Mutating a nanobody against a thioredoxin

The target is a thioredoxin from an Alphaproteobacteria bacterium: MKVINDGEFAAEIQNSDVPVLVDFFAEWCSPCRQLTPVLEEVSNELGGKLKVVKMNIDDSPETPTNFGVRGIPTLIMFKNGEAVATHTGAMTKSKLTAWLNEQLD

The starting binder is a nanobody: QVQLVESGGGLVQAGGSLRLSCAASGFTFEVWRMEWYRQAPGKEREGLAGIDNDGHGTRYADSVKGRFTISRDNAKNTVYLQMNSLKPEDTAVYYCNVYVYADPDLYLIYWGQGTQVTVSA

Folding the sequences together gives this model.
Amino acid sequence: MKVINDGEFAAEIQNSDVPVLVDFFAEWCSPCRQLTPVLEEVSNELGGKLKVVKMNIDDSPETPTNFGVRGIPTLIMFKNGEAVATHTGAMTKSKLTAWLNEQLD
Amino acid sequence: QVQLVESGGGLVQAGGSLRLSCAASGFTFEVWRMEWYRQAPGKEREGLAGIDNDGHGTRYADSVKGRFTISRDNAKNTVYLQMNSLKPEDTAVYYCNVYVYADPDLYLIYWGQGTQVTVSA
């Protein structure tokens, strides 16, 4: 999955023909590391229906602050450049899949 | 209840130094990573420095690397930011924060109220 920074964020959200899921993480965050393989698996299963990117909050603190990220990991889904759903905390694959299906519906 | 209280801000001349303190309470201070951020008027909040629980792992933003030093005193539940070679561009409200492991799935972020630093030419 692509790691983007504060400077890349607007373009990645605006230039996508599909919803964009942003995973806010840090290298020292154990539940963030546990979520990564779950995200990869679900992203592959969804094919081109969803674009998944990651943002490191230590390297790119502007965007998580602007969107009110209060904990990590946090997932925010963007549709047409707008934040439409937020989930805070890691999830199992089944919970992540259910949550995403609710948003992509 | 987690509380973070910053102090040590004030007015200083360019080229001068200040030491900020962040007094922590309401959690087991010595087990958590601490960070410093700042927000200048009309600008977005910027991360400056972080320090691991034992004081050995530190990280600095490029804009302050070599001028600012983060440290902690776990006996006093306090994290410090030593700011040297201050520039007018360093004028901002300075915040400390902590990421507290809430459960296996989540780190929560807590902020202090901030302390003003003003650097005059």
């Amino acid at each position: 999955m692509k790691v983007i920074n504060d400077g890349e964020f607007a373009a990645e959200i605006q230039n996508s023909d599909v919803p964009v899921l942003v995973d806010f993480f840090a290298e020292w965050c154990s539940p963030c590391r546990q979520l990564t393989p779950v995200l990869e698996e679900v992203s592959n299963e969804l094919g081109g229906k969803l674009k998944v990117v990651k943002m490191n909050i230590d390297d790119s603190p502007e965007t998580p602050t602007n969107f009110g990220v209060r904990g990590i990991p946090t997932l925010i889904m963007f549709k047409n450049g707008e934040a439409v759903a937020t989930h805070t905390g890691a999830m199992t694959k089944s919970k992540l899949t259910a949550w995403l299906n609710e948003q992509l519906d | 209840q987690v509380q973070l209280v910053e102090s040590g801000g004030g007015l200083v001349q360019a080229g001068g130094s200040l030491r900020l303190s962040c007094a922590a309470s309401g959690f087991t201070f010595e087990v958590w990573r601490m960070e410093w951020y700042r927000q200048a008027p009309g600008k977005e909040r910027e991360g400056l420095a972080g320090i691991d629980n034992d004081g050995h792992g530190t990280r600095y933003a490029d804009s302050v690397k070599g001028r600012f030093t983060i440290s902690r005193d776990n006996a006093k539940n306090t994290v410090y930011l030593q700011m040297n070679s201050l520039k007018p561009e360093d004028t901002a409200v300075y915040y400390c924060n902590v990421y507290v492991y809430a459960d296996p799935d989540l780190y929560l972020i807590y902020w202090g109220q901030g302390t003003q630093v003003t650097v005059s030419a």

The site on the target includes the active-site stretch from Trp28 to Pro31, a patch from Ile57 to Thr65, the loop from Val69 to Pro73, and Thr88 to Ala90. Both chains are numbered sequentially, without an antibody scheme. Every structure and outcome here is computed, not measured. Each round mutates the incumbent, the best binder so far. At first that is the starting nanobody, which has no reliable modelled pose.

Q: Assume Tyr107Asn is introduced in the binder's CDR3 loop. Is binding predicted to drop?

A: Yes, it is predicted to drop. Neither version docks convincingly, so no contact explains why. Tyr107 stays.

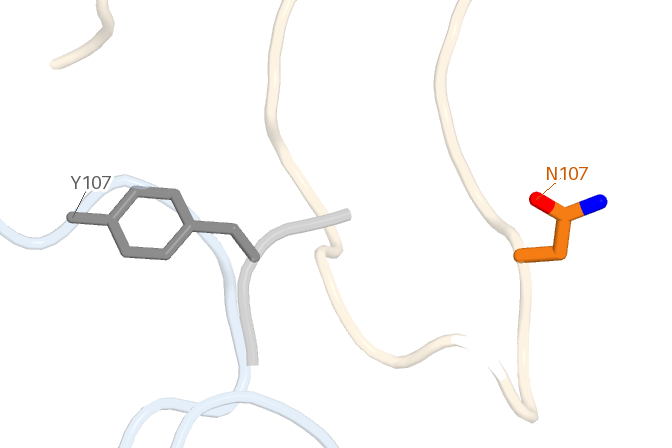
Tyr107Asn, with the old binder laid onto the new pose and no target residue near enough to draw; close-ups show old side chains gray, new ones orange and target residues blue. Each close-up shows one of several predicted models, with close polar atoms joined by dashes; the discussion ignores those that don't recur across predictions.

Q: Do Tyr99Thr, Leu106Phe, Tyr107Arg and Leu108Ser, all in CDR3, improve complementarity?

A: No, predicted binding worsens. The pose remains uncertain, blame cannot be divided, and all four are dropped.

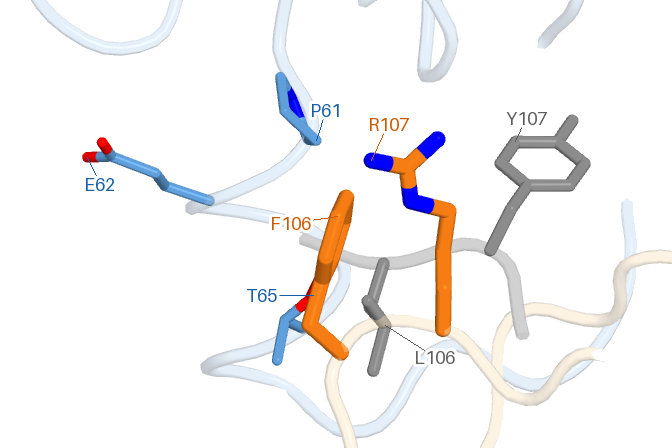
Leu106Phe and Tyr107Arg near target Pro61, Glu62 and Thr65, with the old binder laid onto the new pose.

Q: How would you describe the impact of Leu106Val?

A: Negligible, by prediction. The smaller hydrophobic side chain leaves the docking unsettled, and Leu106 stays.

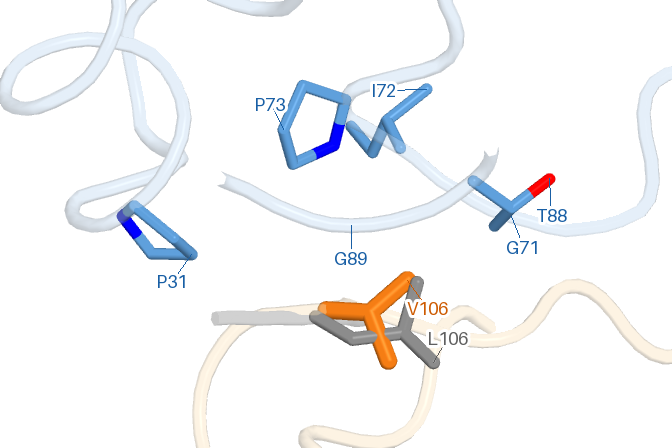
Leu106Val near target Gly71, Ile72, Thr88 and Gly89.

Q: Does Ile109Val, in CDR3, weaken the interaction?

A: No, the modelled interaction tightens, and this becomes the incumbent. A credible pose appears, with Val109 resting against target Arg70 and sharing a backbone hydrogen bond with it. Isoleucine has the same backbone, so that bond alone cannot explain why losing a methyl group helps.

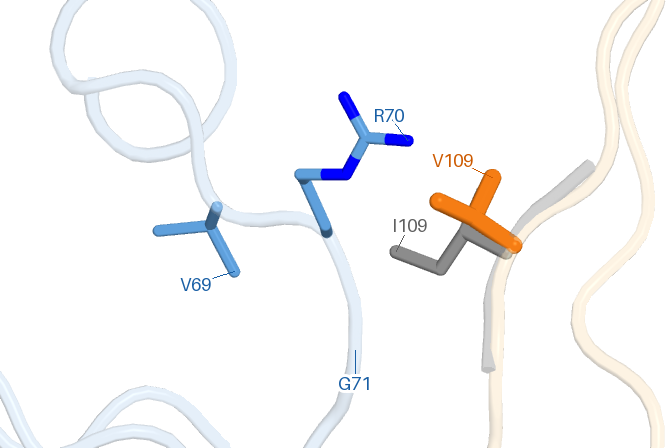
Ile109Val near target Val69, Arg70 and Gly71.

Q: Assume Asp105Gly is introduced in CDR3. Is binding predicted to drop?

A: No, it is predicted to stay level. Glycine gives up aspartate's packing against target Ala90 but keeps their backbone hydrogen bond, suggesting that the main chain matters more here. The incumbent keeps Asp105.

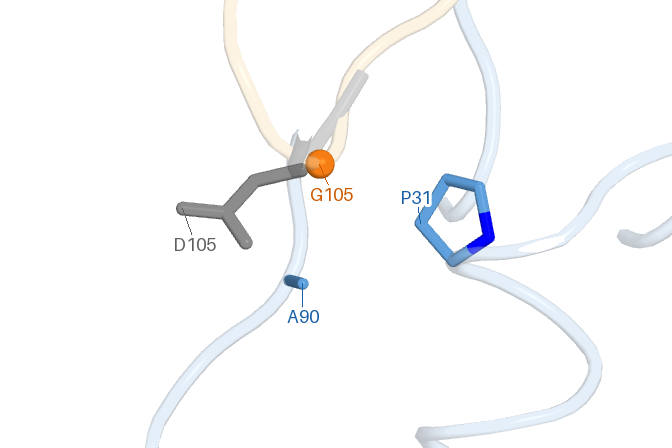
Asp105Gly near target Pro31 and Ala90.

Q: Do Asp52Asn in CDR2 and Tyr101Pro in CDR3 improve complementarity?

A: Yes, predicted binding improves greatly, and both are carried forward. Neither position touches the target consistently, before or after, and binder Arg59 even leaves target Asp58, so contacts don't explain the gain. Proline may stiffen the loop, or removing a negative charge may help, but neither mutation is tested alone.

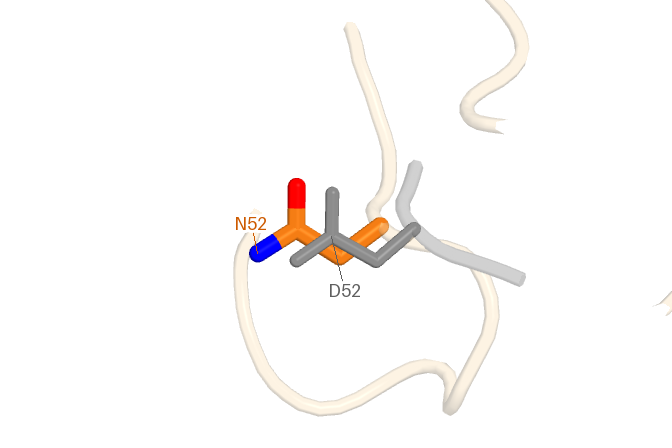
Asp52Asn, with no target residue near enough to draw.

Q: What is the impact of Tyr99Phe, Asp105Glu, Tyr107Arg and Leu108Ile?

A: Strongly negative in the prediction, so the incumbent stands. It lays Tyr99 against target Trp28, Ile57, Gly71 and Ile72, and Tyr107 against target Trp28, Cys29, Pro31 and Ile72. The variant no longer docks reliably. Disturbing this largely nonpolar packing is a plausible cause.

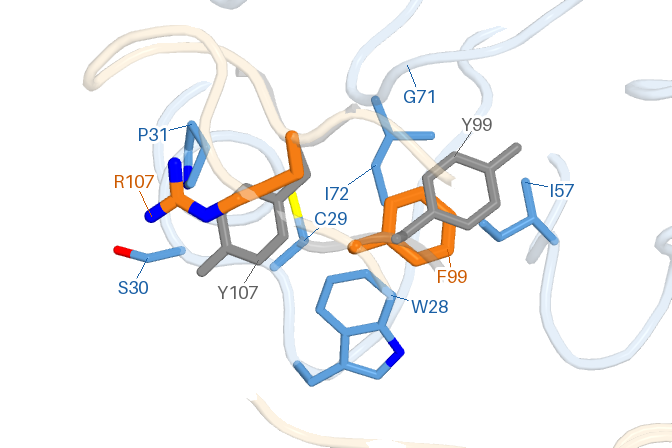
Tyr107Arg and Tyr99Phe near target Trp28, Pro31, Ile57 and Ile72.

Q: Do Glu30Pro in CDR1, Ile51Val in CDR2, and Asp103Ser and Val109Tyr in CDR3 weaken the interaction?

A: No, it is predicted to tighten, and all four enter the incumbent. Only position 109 makes steady contact. Tyrosine keeps valine's hold on target Arg70, adds packing on target Ile57, Val69 and Gly71, and hydrogen-bonds to the Val69 backbone.

Elsewhere, binder Arg33 trades a salt bridge with target Asp58 for packing on target Trp28, while binder Tyr37 gains a hydrogen bond to Asp58. Binder Glu44 loses its bond to target Asn66 and nears the like-charged target Asp6. The ring's reach is a tempting explanation, but the credit belongs to the set.

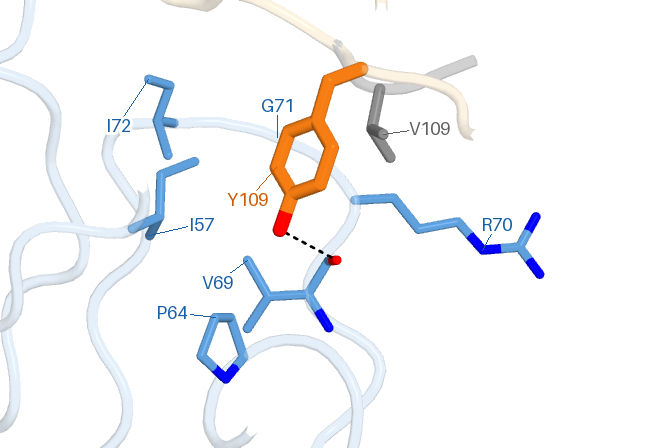
Val109Tyr near target Ile57, Val69, Arg70 and Gly71.

Q: Assume Pro104Ile, Asp105Met, Tyr107Asp and Tyr109Met are introduced in CDR3. Is binding predicted to drop?

A: Yes, steeply, and the set is discarded. No dependable pose survives. Pro104 only grazes target Pro31, so likelier causes are losing two well-packed rings and putting a charge where Tyr107 meets target Trp28.

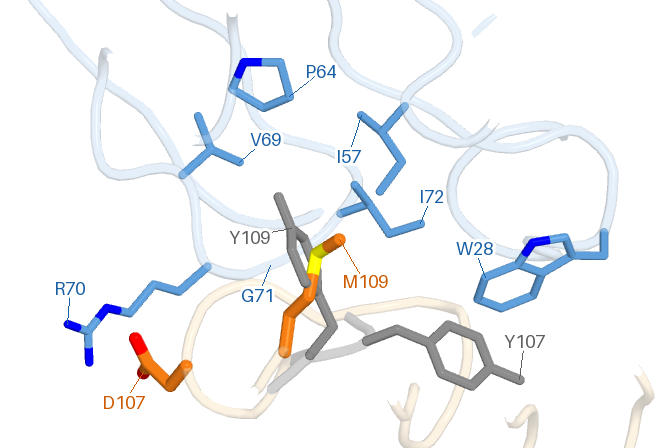
Tyr109Met and Tyr107Asp near target Trp28, Val69 and Arg70, with the variant laid onto the earlier pose.

Q: Does Tyr99Lys improve complementarity?

A: No, predicted binding worsens sharply, so Tyr99 stays. Lysine still touches target Trp28 but loses target Ile57, and binder Tyr37 loses its bond to target Asp58. A flexible, charged chain seems a poor substitute for a ring between hydrophobic neighbours.

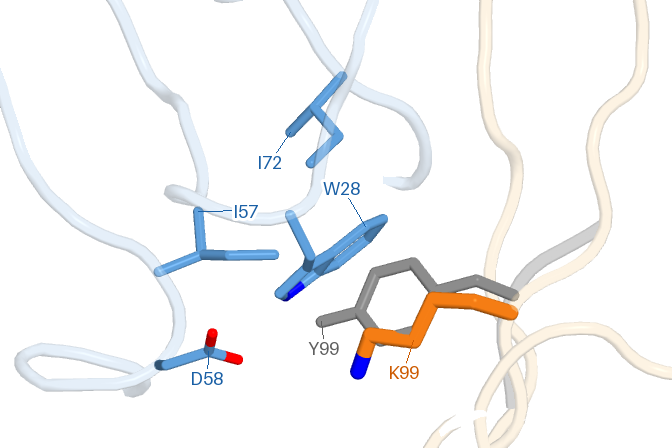
Tyr99Lys near target Trp28, Ile57 and Asp58.

Q: How would you describe the impact of Tyr107Ser with Tyr109Phe?

A: Very negative, the model says, and neither is kept. Ser107 retains the backbone bond to target Ile72 but no longer packs on target Trp28 and Pro31. Phe109, lacking the hydroxyl, loses the bond to target Val69, along with contact to target Ile57. Both positions keep their backbone-to-backbone bonds, which apparently are not enough.

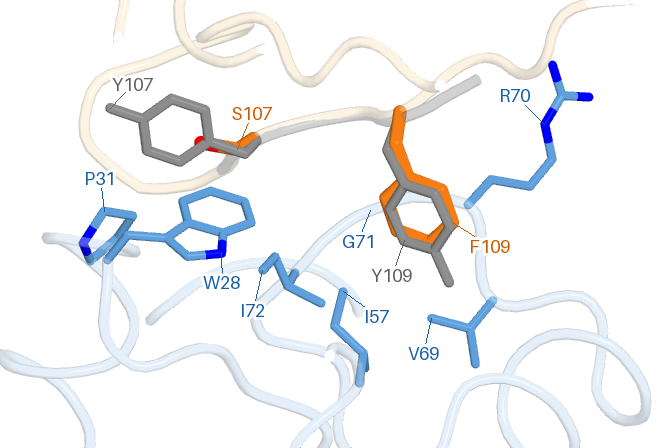
Tyr109Phe and Tyr107Ser near target Trp28, Pro31, Ile57 and Val69.

Q: Do Gly47Asn in the framework, Tyr99Thr, Leu108His and Tyr109Glu weaken the interaction?

A: Yes, it is predicted to weaken severely, and the incumbent stands. The pose becomes unreliable. Gly47 and Leu108 only brush the target, so suspicion falls mainly on replacing the two tyrosines that pack on target Ile57 with smaller, polar residues.

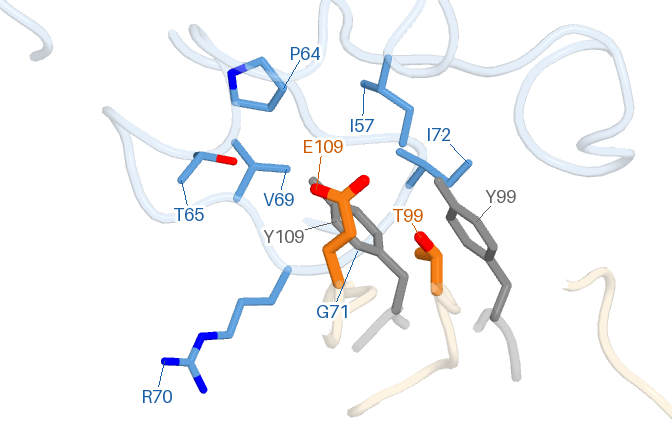
Tyr109Glu and Tyr99Thr near target Ile57, Val69 and Arg70, with the variant laid onto the earlier pose.

Q: Assume Tyr99Trp is introduced. Is binding predicted to drop?

A: Yes, by a large margin, so Tyr99 stays. Tryptophan keeps target Trp28 and Ile57 and adds target Gly71 and Ile72, yet binder Tyr37 loses both its bond to target Asp58 and its packing on target Pro61. The bulkier ring may gain local contact by displacing the framework.

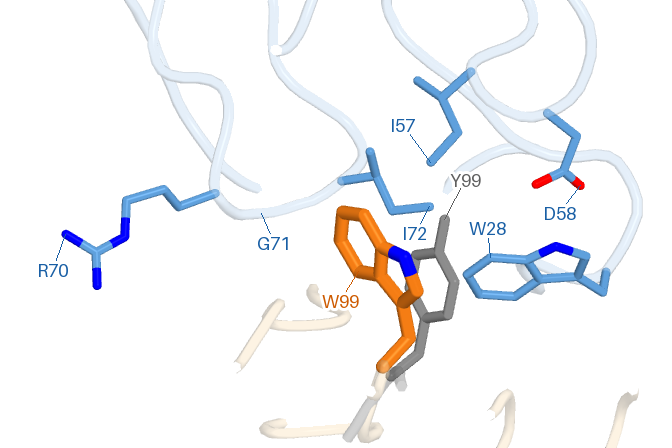
Tyr99Trp near target Trp28, Ile57, Gly71 and Ile72.

Q: Do Asn52Met, Pro104Glu, Tyr107Leu and Tyr109Gln improve complementarity?

A: No, modelled binding worsens, and none is kept. Met52 now packs on target Trp28, Glu104 stays peripheral, and Leu107 preserves tyrosine's contacts while adding target Cys29. But Gln109 retains only the backbone bond to target Arg70, and binder Trp32 and Tyr37 lose contacts. Those losses probably outweigh the gains.

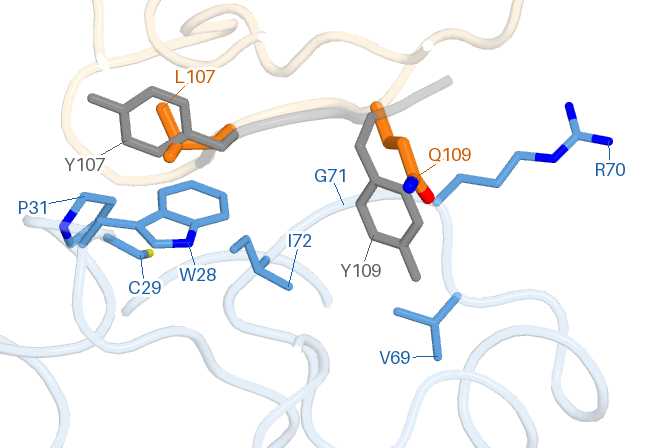
Tyr107Leu and Tyr109Gln near target Trp28, Cys29, Pro31 and Arg70.

Q: What is the impact of Leu106Phe?

A: Negligible, by prediction, and Leu106 remains. Leucine packs on target Gly71, Ile72, Thr88 and Gly89. Phenylalanine keeps only the last two, while binder Asp105 picks up target Gly89 and binder Arg59 reaches target Asp58. This spot appears to accept more than one hydrophobic shape.

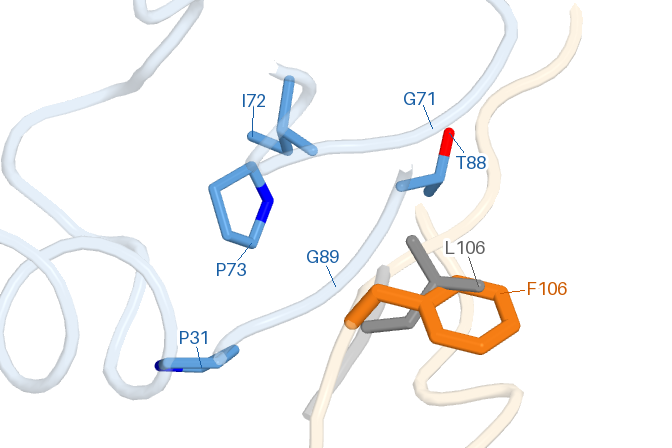
Leu106Phe near target Gly71, Ile72, Thr88 and Gly89.

Q: Do Tyr99Leu, Leu106Ile, Leu108Phe and Tyr109Phe weaken the interaction?

A: Yes, greatly in the model, so all are dropped. Leu99 loses target Ile57, Ile106 loses target Gly71 and Ile72, and Phe108 stays marginal. Phe109 packs broadly but lacks the bond to target Val69. Binder Arg33 regains its salt bridge to target Asp58 as binder Tyr37 lets go, without rescuing the design. Hydrophobicity alone seems insufficient.

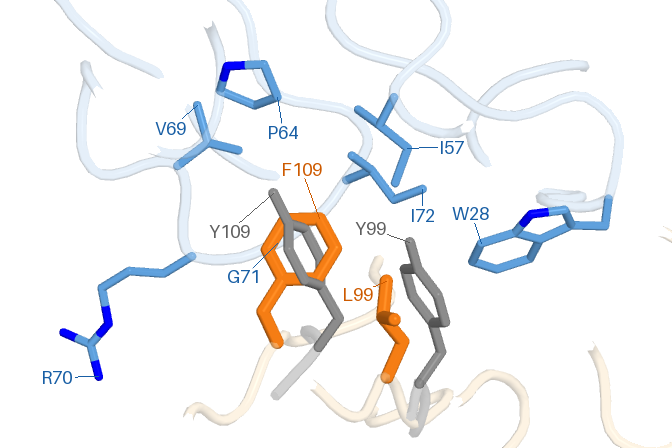
Tyr109Phe and Tyr99Leu near target Trp28, Ile57 and Val69.

Q: Assume Tyr99Glu, Leu106Thr, Tyr107Phe and Leu108Gly are introduced. Is binding predicted to drop?

A: Yes, heavily, and the incumbent stands. The variant finds no trustworthy pose. Polar residues at the packed positions 99 and 106 could be responsible, as could a loop loosened by glycine, so Phe107 cannot be judged separately.

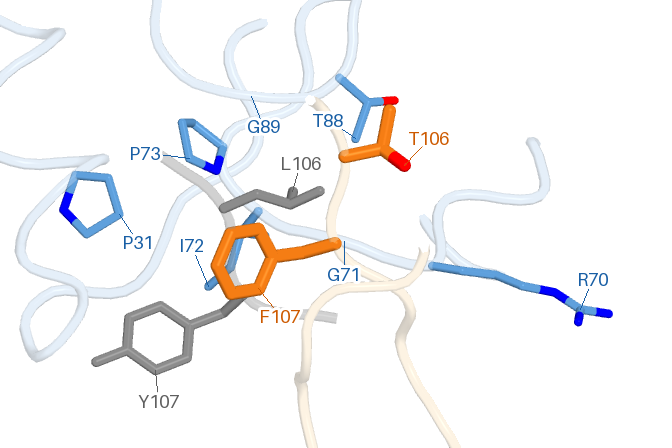
Tyr107Phe and Leu106Thr near target Pro31, Ile72 and Thr88, with the variant laid onto the earlier pose.

Q: Do Tyr99Ala and Leu108Val improve complementarity?

A: No, predicted binding is far worse, and both are dropped. Val108, like leucine, hardly meets the target, while Ala99 loses target Ile57. Binder Tyr109 leaves target Val69, hydrogen bond included, for target Trp28 and Ile72. Perhaps Tyr99 normally braces that ring in place.

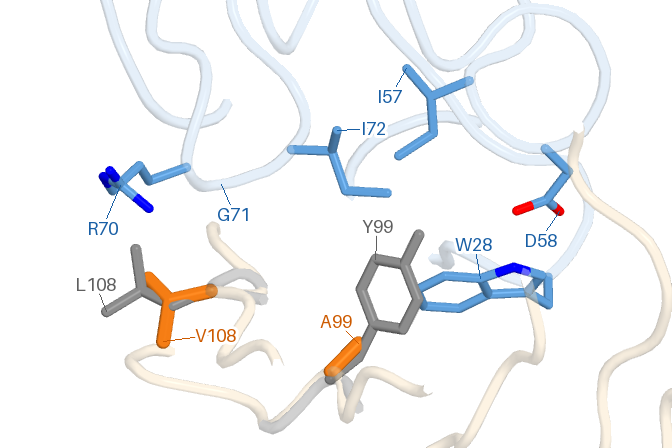
Tyr99Ala and Leu108Val near target Trp28, Ile57, Arg70 and Gly71.

Q: How would you describe the impact of Tyr107Arg alone?

A: Strongly negative in the prediction, so Tyr107 stays. Arginine still packs on target Trp28 and Pro31 and keeps the backbone bond to target Ile72, so the contacts don't explain the loss. Holding a charge against that nonpolar surface may be costly.

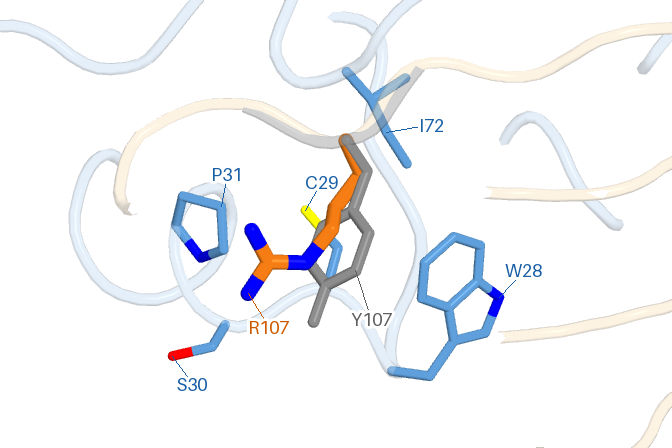
Tyr107Arg near target Trp28, Pro31 and Ile72.

The overall best is the incumbent from round eight: QVQLVESGGGLVQAGGSLRLSCAASGFTFPVWRMEWYRQAPGKEREGLAGVNNDGHGTRYADSVKGRFTISRDNAKNTVYLQMNSLKPEDTAVYYCNVYVPASPDLYLYYWGQGTQVTVSA

It differs from the start by Glu30Pro, Ile51Val, Asp52Asn, Tyr101Pro, Asp103Ser and Ile109Tyr. It has a confidently modelled interface and far better predicted binding.

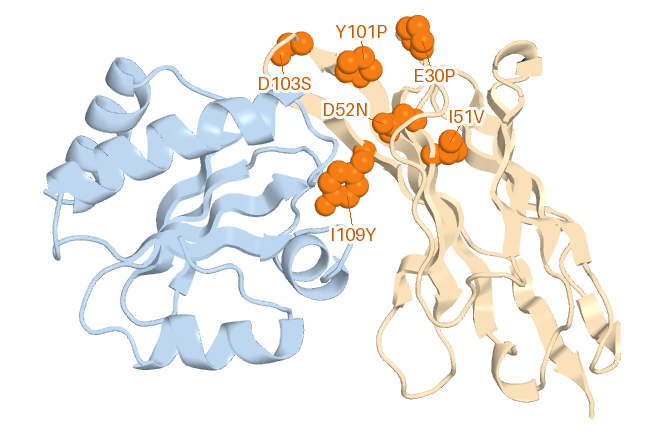
The final complex, target pale blue and binder pale orange, with side chains that differ from the start as orange spheres.

So what does this target want? The predictions favor a CDR3 whose backbone bonds to target Ala90, Ile72 and Arg70 through binder positions 105, 107 and 109. They favor tyrosine at 99 against target Trp28 and Ile57, and tyrosine at 107 against target Trp28 and Pro31. At 109 they favor tyrosine reaching target Val69, though that evidence comes from combined mutations. Binder position 106 takes leucine or phenylalanine, and 105 can do without a side chain. In support, binder Trp32 and Arg33 pack on target Trp28, and framework Tyr37 holds target Asp58 and Pro61.

The predictions argue against charge at binder positions 99 and 107, against enlarging or shrinking Tyr99, and against gaining local contacts at the expense of the surrounding fit.